# Mutating a minibinder against epoxyqueuosine reductase QueH

The target is the bacterial epoxyqueuosine reductase QueH.

Target sequence: MISSSSLLLHCCCGPCATASIDRFVQLGYKVVPYFFNPNIEPSDERKRRLDAFLVVCQSKMLTPIVEDHPDYSHKRGQDRCFSCYSVRLERAKLAAQRFGLEFFSTSLLISPYQKHELIKQVGSGLEGFVYEDLRPFYKDSQQQAKELGIYRQKYCACLESLEESKWLAKRKSEMKRQKSGPTEEWVPRWLVK

Starting minibinder: MDYYEANEKAIEFAKKNGISVLKALRLVTKLYLKIRKEGDEENMEEYLQELFKYLIKKKKEKQ

Backbone model:
């Protein structure tokens, strides 16, 4: 028999996990954090996000579940976001089943930069999904991340971040060939090591 | 061996040896964070096997 109070929480990053965990604990759930974050580039960025997530879990005395994912195809625009959310939420449901947890949700719901109606749409088709609008806790999540001294990325992992990463890498290479002059550090931190 | 592979091995180890899966995962996480901080990730598999040997020894001593 699965306890109705247990919830697997998909976490895209350390900062988003901080307040998202707190909110579901406040709602009465026993939270099991779950990290699944495919398509993060470069590989050092993927490691930095994992490390930050593990620190958050340790600070809250929670044991996380982590999972890697093999390649999946990329799409553009709305289809890209739908595919990205679908893969994450479907894997979260499977992980919840593997560990005997009836409910699951996602820390993606804390970000004002995510497509909330699309996440809700995808999740509504998955048994056990709990929707909670976590955006009121976004500022708290950033403050907790700062207090813990963990890595804070500018974007959550999504397919649009991948395209921006490719564009910035190309621009940086072109700038090196054209000039060897002063460096400009406007490149978002999550795109460079 | 990366952290994801270490987690899967720890789950299998814990089930085989009657050790709490969550306890094993917690210890793998502590190990990873320590060796990551020290820059010694290339030896993750060796450290993991040492942790497993320790857990078996410790379980037998508590019986």

All structures and effects on binding described here were predicted by computation, and none was measured.

1. The first mutation was Leu25→Phe, in the binder's second helix. The starting design had no reliable placement on the target, so Leu25 had no known partners. The mutant was a poorer predicted binder. It could not be placed reliably either, which left no contacts to explain the result, and the starting sequence remained the working design.

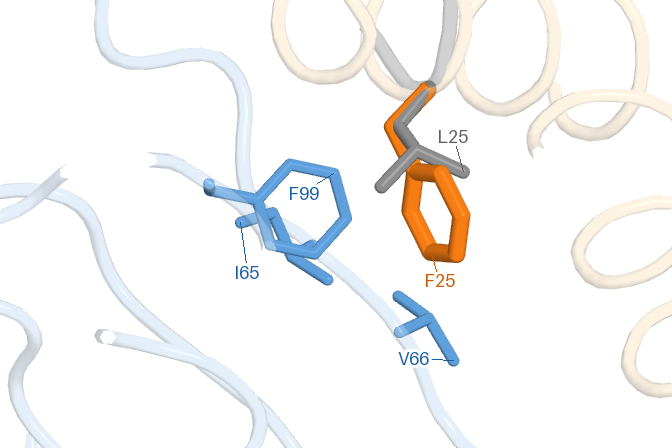
Leu25→Phe near target Ile65, Val66 and Phe99, with the old side chain gray, the new one orange and the target's residues blue. Throughout, dashed lines are the polar contacts of just the one model drawn; only those that persist from model to model count as bonds in the text.

2. Glu46→Lys reversed a charge in the binder's third helix, where the glutamate likewise had no assignable contacts. Predicted affinity was essentially unchanged. The lysine formed no lasting contact with the target, which may be why the charge mattered so little. Glu46 was retained.

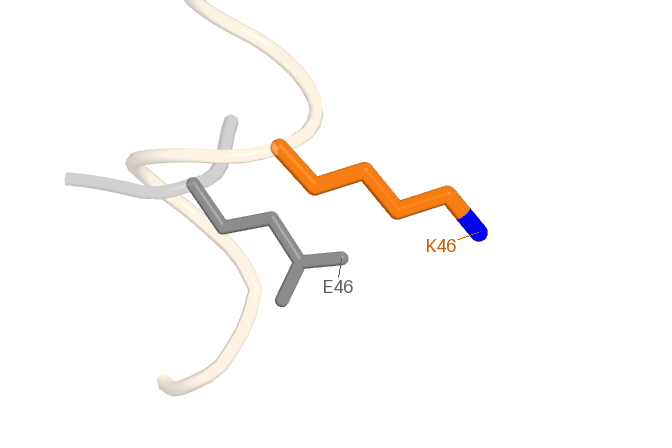
Glu46→Lys, with no target residue near enough to be shown.

3. In the binder's first helix, Glu8→Ser exchanged an acid for a small, neutral side chain. What Glu8 touched was unknown in the still unsettled complex. The mutant was predicted to bind about as well as the working design. Its position on the target was also uncertain, so it revealed little about this site, and the mutation was not kept.

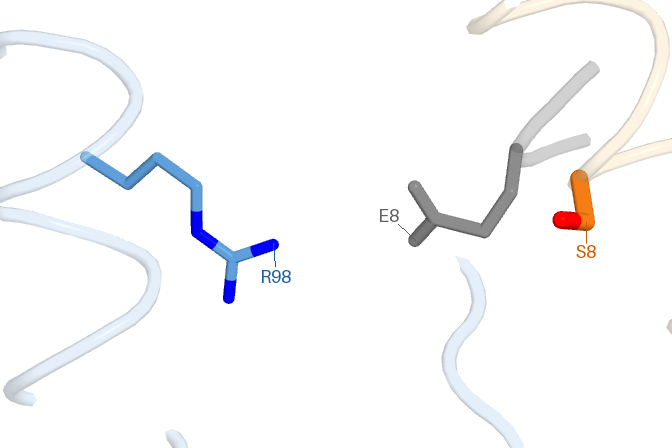
Glu8→Ser, shown with target Arg98.

4. Arg36→Lys, in the second helix, kept a positive charge but changed the group carrying it. The arginine had no partners that could be identified with confidence. Predicted binding was stronger, and the mutant became the working design. The complex now had a defined arrangement, in which Lys36 packed against target Asp51 and formed a salt bridge with it, while lying near the like charge of target Lys47. Arginine can also pair with an acid, so charge alone does not explain the gain. The smaller tip of lysine may have fitted better between these two residues.

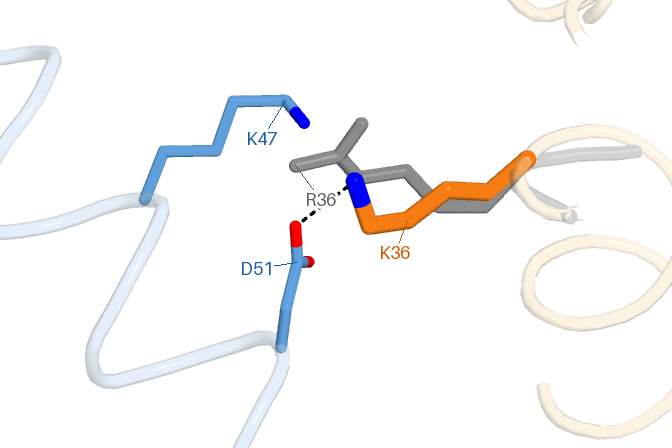
Arg36→Lys beside target Lys47 and Asp51, with the two designs superimposed.

5. Lys34→Glu reversed a charge two residues away in the same helix, at a lysine with no persistent target contact. Predicted affinity stayed about level. The glutamate found no stable partner either, suggesting that this position contributed little to the interface with either charge. The working design kept Lys34.

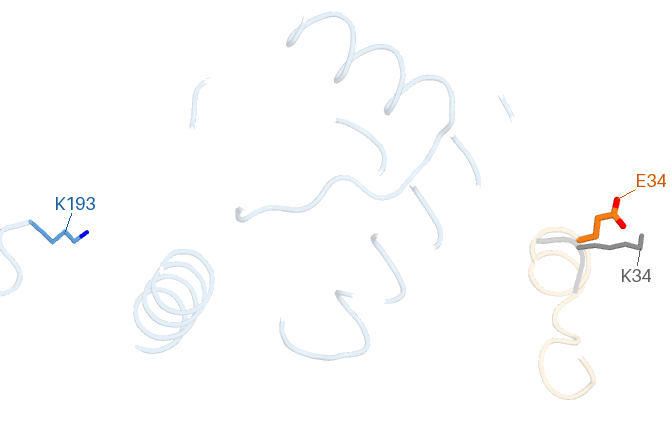
Lys34→Glu, shown with target Lys193.

6. Asn7→His placed an aromatic ring in the first helix, where the asparagine had rested against Val66 on a strand of the target. This mutant was predicted to bind much more tightly and became the working design. His7 packed against both Ile65 and Val66 and made a hydrogen bond to the backbone of Val66. Histidine offers a flat surface together with polar nitrogens, a combination that probably suited a strand presenting both hydrophobic side chains and an available backbone group.

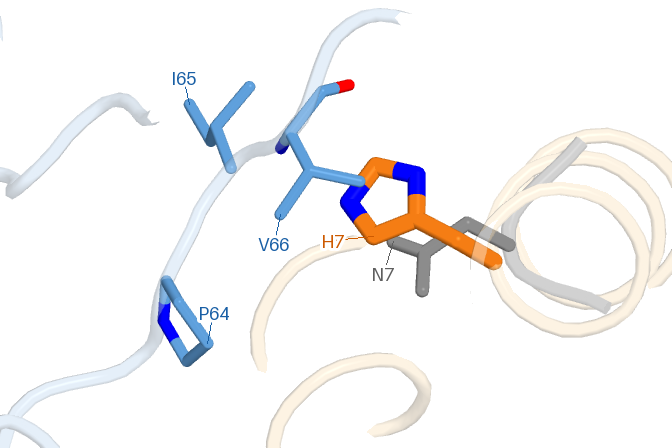
Asn7→His next to target Pro64, Ile65 and Val66.

7. Leu33→Lys introduced a charge into the second helix. The leucine had packed against Leu54, Val55 and Gln58, all on one target helix. Predicted affinity decreased sharply, and the mutant no longer had a dependable position on the target. Covering a largely hydrophobic patch with lysine would strip water from its charge without supplying a counter-charge, a likely cause of the loss. Leu33 stayed.

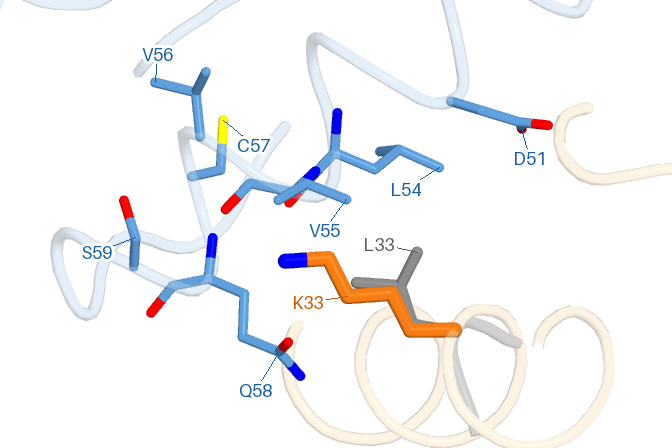
Leu33→Lys near target Asp51, Leu54, Val55 and Gln58, with the two designs superimposed.

8. His7→Arg put a long, positive side chain in place of the ring that lay against target Ile65 and Val66 and hydrogen-bonded to the Val66 backbone. The result was a far poorer predicted binder. Arg7 still touched Val66, but it lost Ile65 and bonded to the backbone of Pro64 instead, and the binder shifted on the target. Binder Glu8 lost its salt bridge with target Arg98, binder Lys15 moved away from that same arginine, and binder Arg26 came off target Thr63. Arginine was probably too long to hold the original arrangement, and His7 was retained.

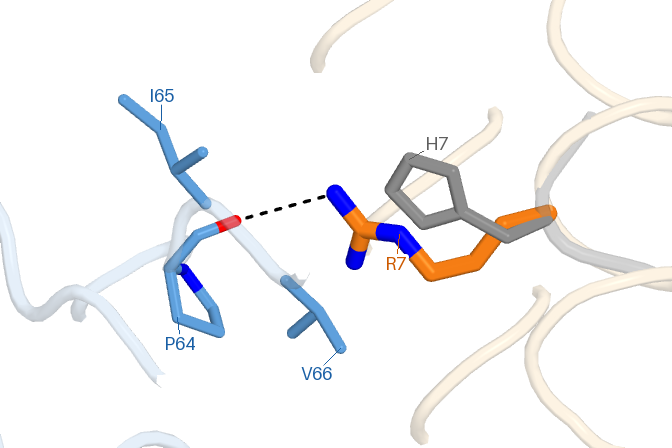
His7→Arg alongside target Pro64, Ile65 and Val66, with the two designs superimposed.

9. His7→Gln offered a flexible amide at the same site, where histidine supplied both packing and a backbone hydrogen bond. Predicted binding was much weaker. Gln7 preserved the bond to target Val66 but no longer packed against Ile65 or Val66. Binder Lys15 also left the vicinity of target Arg98, though parting two like charges would hardly account for the loss. The hydrogen bond alone was apparently insufficient: of the four residues tried here, only histidine also packed against both strand residues. It remained in the working design.

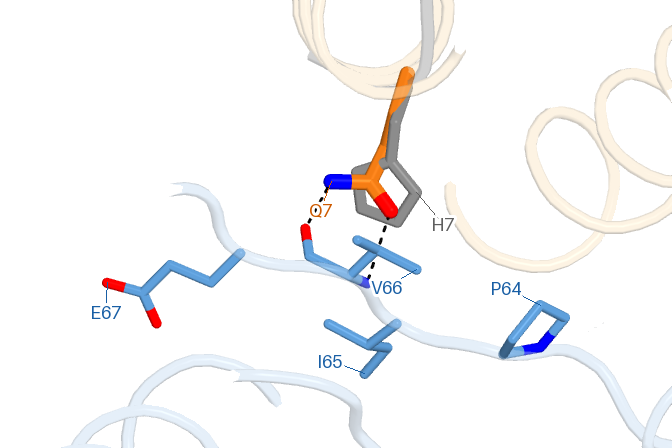
His7→Gln with target residues Pro64 through Glu67.

10. Val28→Ala shortened a hydrophobic side chain in the second helix that had no consistent contact with the target. The mutant was predicted to bind far more weakly and was set aside. Ala28 made no consistent contact either, but the salt bridge between binder Glu8 and target Arg98 disappeared. The contacts at position 28 do not explain this outcome. One possibility is that the valine supported the binder's own fold, keeping its helices aligned for binding.

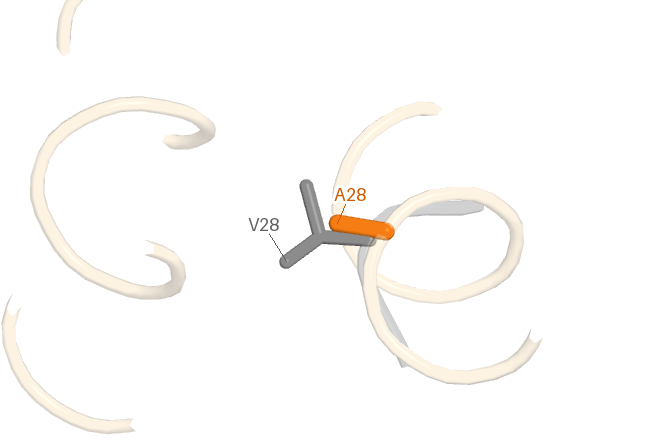
Val28→Ala, with no target residue within range of the close-up.

11. Tyr4→Ile replaced an aromatic residue near the start of the first helix with a branched aliphatic one. The tyrosine had stretched across target Leu50, Val66, Glu67 and Asp68. Predicted affinity decreased. Ile4 kept three of those partners but lost Glu67. In addition, binder Tyr3 lost its packing against target Leu50, and binder Glu8 and Lys15 both parted from target Arg98. The broad ring probably helped seat the whole helix in a way that isoleucine could not. Tyr4 was kept.

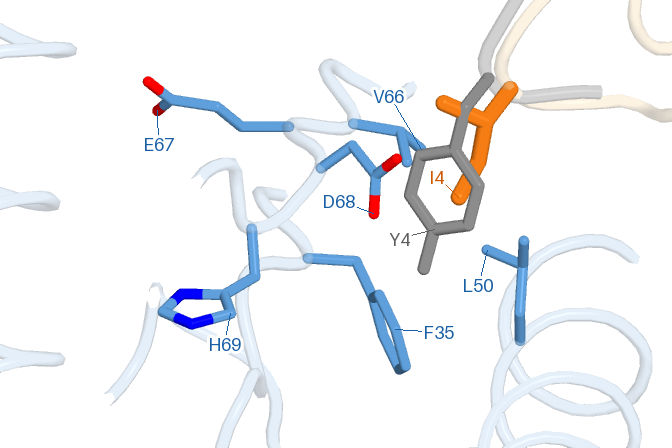
Tyr4→Ile among target Phe35, Leu50, Val66, Glu67, Asp68 and His69.

12. Leu33→Phe enlarged the hydrophobic side chain that sat against target Leu54, Val55 and Gln58. This mutant was a poorer predicted binder than the working design. Phe33 reached the same three residues, but binder Thr29, one helical turn away, lost its contacts with target Leu54 and Pro64. The bulkier ring may have propped that part of the helix away from the surface, so the mutation was dropped.

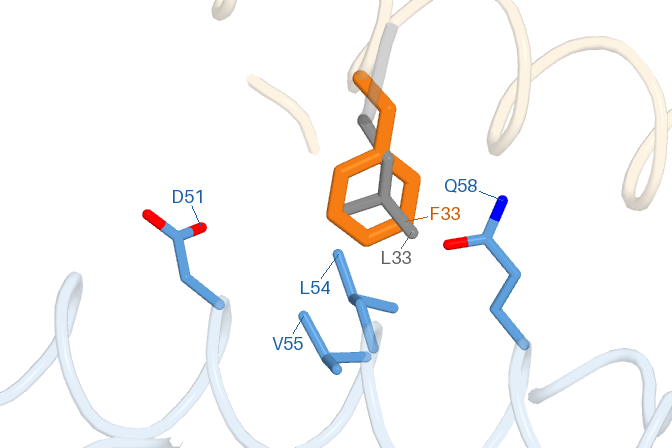
Leu33→Phe facing target Asp51, Leu54, Val55 and Gln58.

13. Tyr4→Met placed a long, flexible side chain where the tyrosine ring covered target Leu50 and the stretch from Val66 to Asp68. Predicted affinity fell steeply, and no trustworthy arrangement of the complex emerged. Together with the isoleucine mutant, this suggested that hydrophobicity was not enough and that the site preferred a wide, rigid ring. Neither mutant separated the role of the ring from that of its hydroxyl. The working design was unchanged.

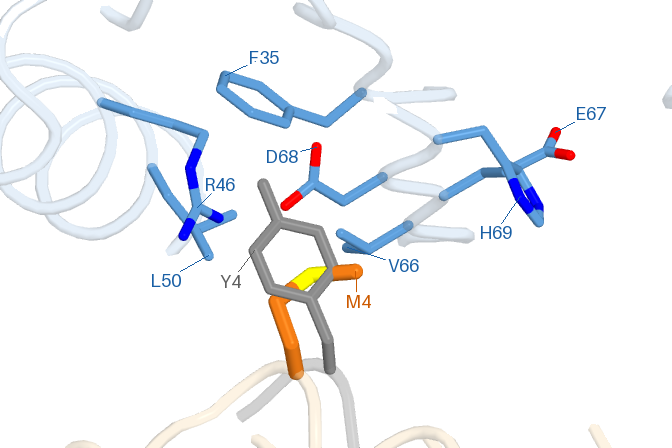
Tyr4→Met, with nearby target residues including Phe35, Arg46, Leu50 and Val66 through His69.

14. Leu33→Ile altered only the branching of the residue that contacted target Leu54, Val55 and Gln58. The mutant was predicted to bind more weakly. Ile33 still met Leu54 and Gln58 but missed Val55, perhaps because isoleucine carries its bulk closer to the backbone. With lysine, phenylalanine and isoleucine all falling short, the patch appeared to select for shape as well as hydrophobicity, and leucine was retained.

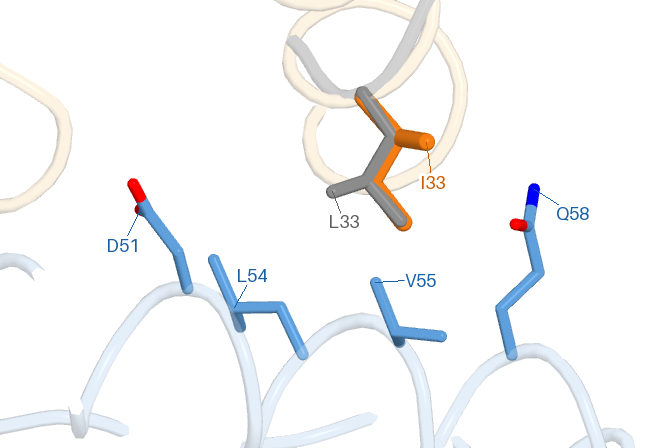
Leu33→Ile opposite target Asp51, Leu54, Val55 and Gln58.

15. Tyr3→Thr put a small polar residue near the beginning of the first helix. Tyr3 had bridged Leu50 and Leu54 on the target helix and Val66 on the strand. Predicted binding became much weaker, and the binder could not be positioned with confidence. Threonine was probably too short to span these hydrophobic residues, depriving the binder of an anchor. Tyr3 stayed in place.

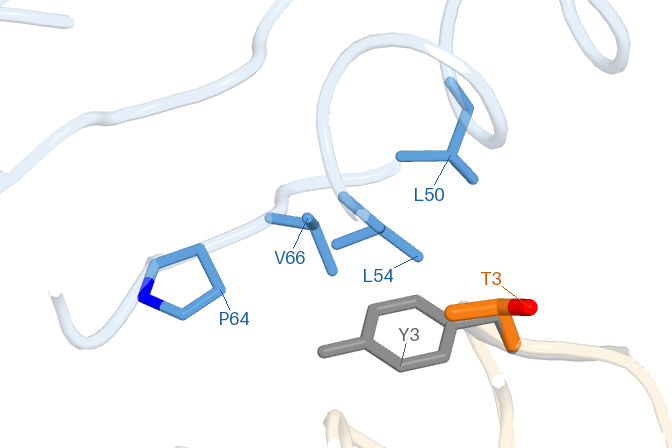
Tyr3→Thr near target Leu50, Leu54, Pro64 and Val66.

16. Leu22→Met gave the second helix a longer, unbranched side chain where leucine had touched only Thr63, in a target loop. Predicted affinity increased, and the mutation was carried forward. Met22 kept the contact with Thr63 and also packed against target Phe99. The extra reach and flexibility of methionine likely let it meet the aromatic ring without giving up its existing partner.

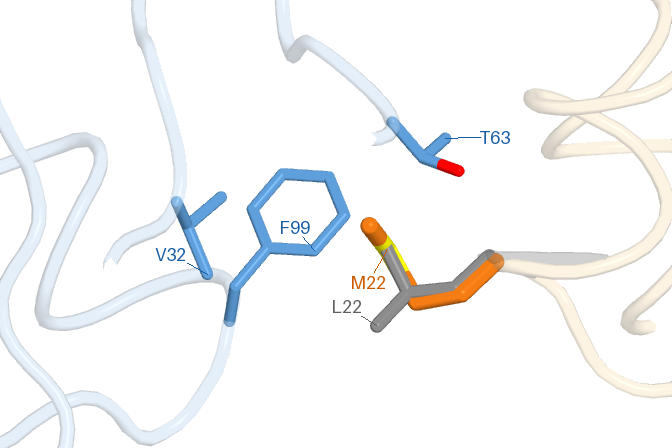
Leu22→Met, shown with target Val32, Thr63 and Phe99.

The best design overall combined Arg36→Lys, Asn7→His and Leu22→Met. It was a far better predicted binder than the starting design, and its interface was modelled with confidence.

Final minibinder: MDYYEAHEKAIEFAKKNGISVMKALRLVTKLYLKIKKEGDEENMEEYLQELFKYLIKKKKEKQ

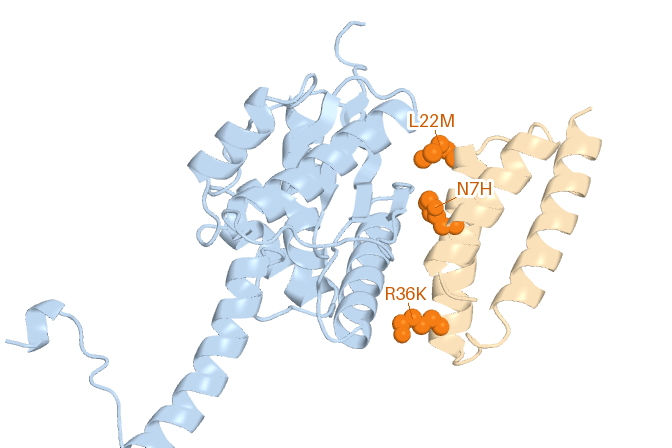
The final complex, with the target pale blue, the binder pale orange and the side chains that differ from the start shown as orange spheres.

For this target, the predictions favor a binder that covers both the helix bearing Leu50 and Leu54 and the neighboring strand at Ile65 and Val66. The binder's first helix did so with rings. Tyr3 joined target Leu50, Leu54 and Val66, and Tyr4 extended the coverage to Glu67 and Asp68. His7 combined packing on the strand with a hydrogen bond to its backbone. On the second helix, the preferred residues were leucine at position 33, fitted to target Leu54, Val55 and Gln58, and methionine at position 22, reaching target Thr63 and Phe99.

Polar contacts bordered this core. Lysine was favored over arginine at binder position 36, opposite target Asp51. In the final model, binder Tyr32 hydrogen-bonded to target Lys47 and Asp51, while binder Glu41 and Glu8 formed salt bridges with target Lys47 and Arg98, respectively, although the individual value of these contacts was not established.

The predictions argue against replacing the rings at binder positions 3, 4 and 7 with small or non-aromatic side chains, and against adding charge, bulk or different branching at position 33. They also discourage phenylalanine at position 25, judged only in the uncertain starting complex, and trimming Val28, which mattered despite lacking a lasting target contact. Reversing a charge that had no stable partner, as at binder positions 34 and 46, offered no predicted benefit.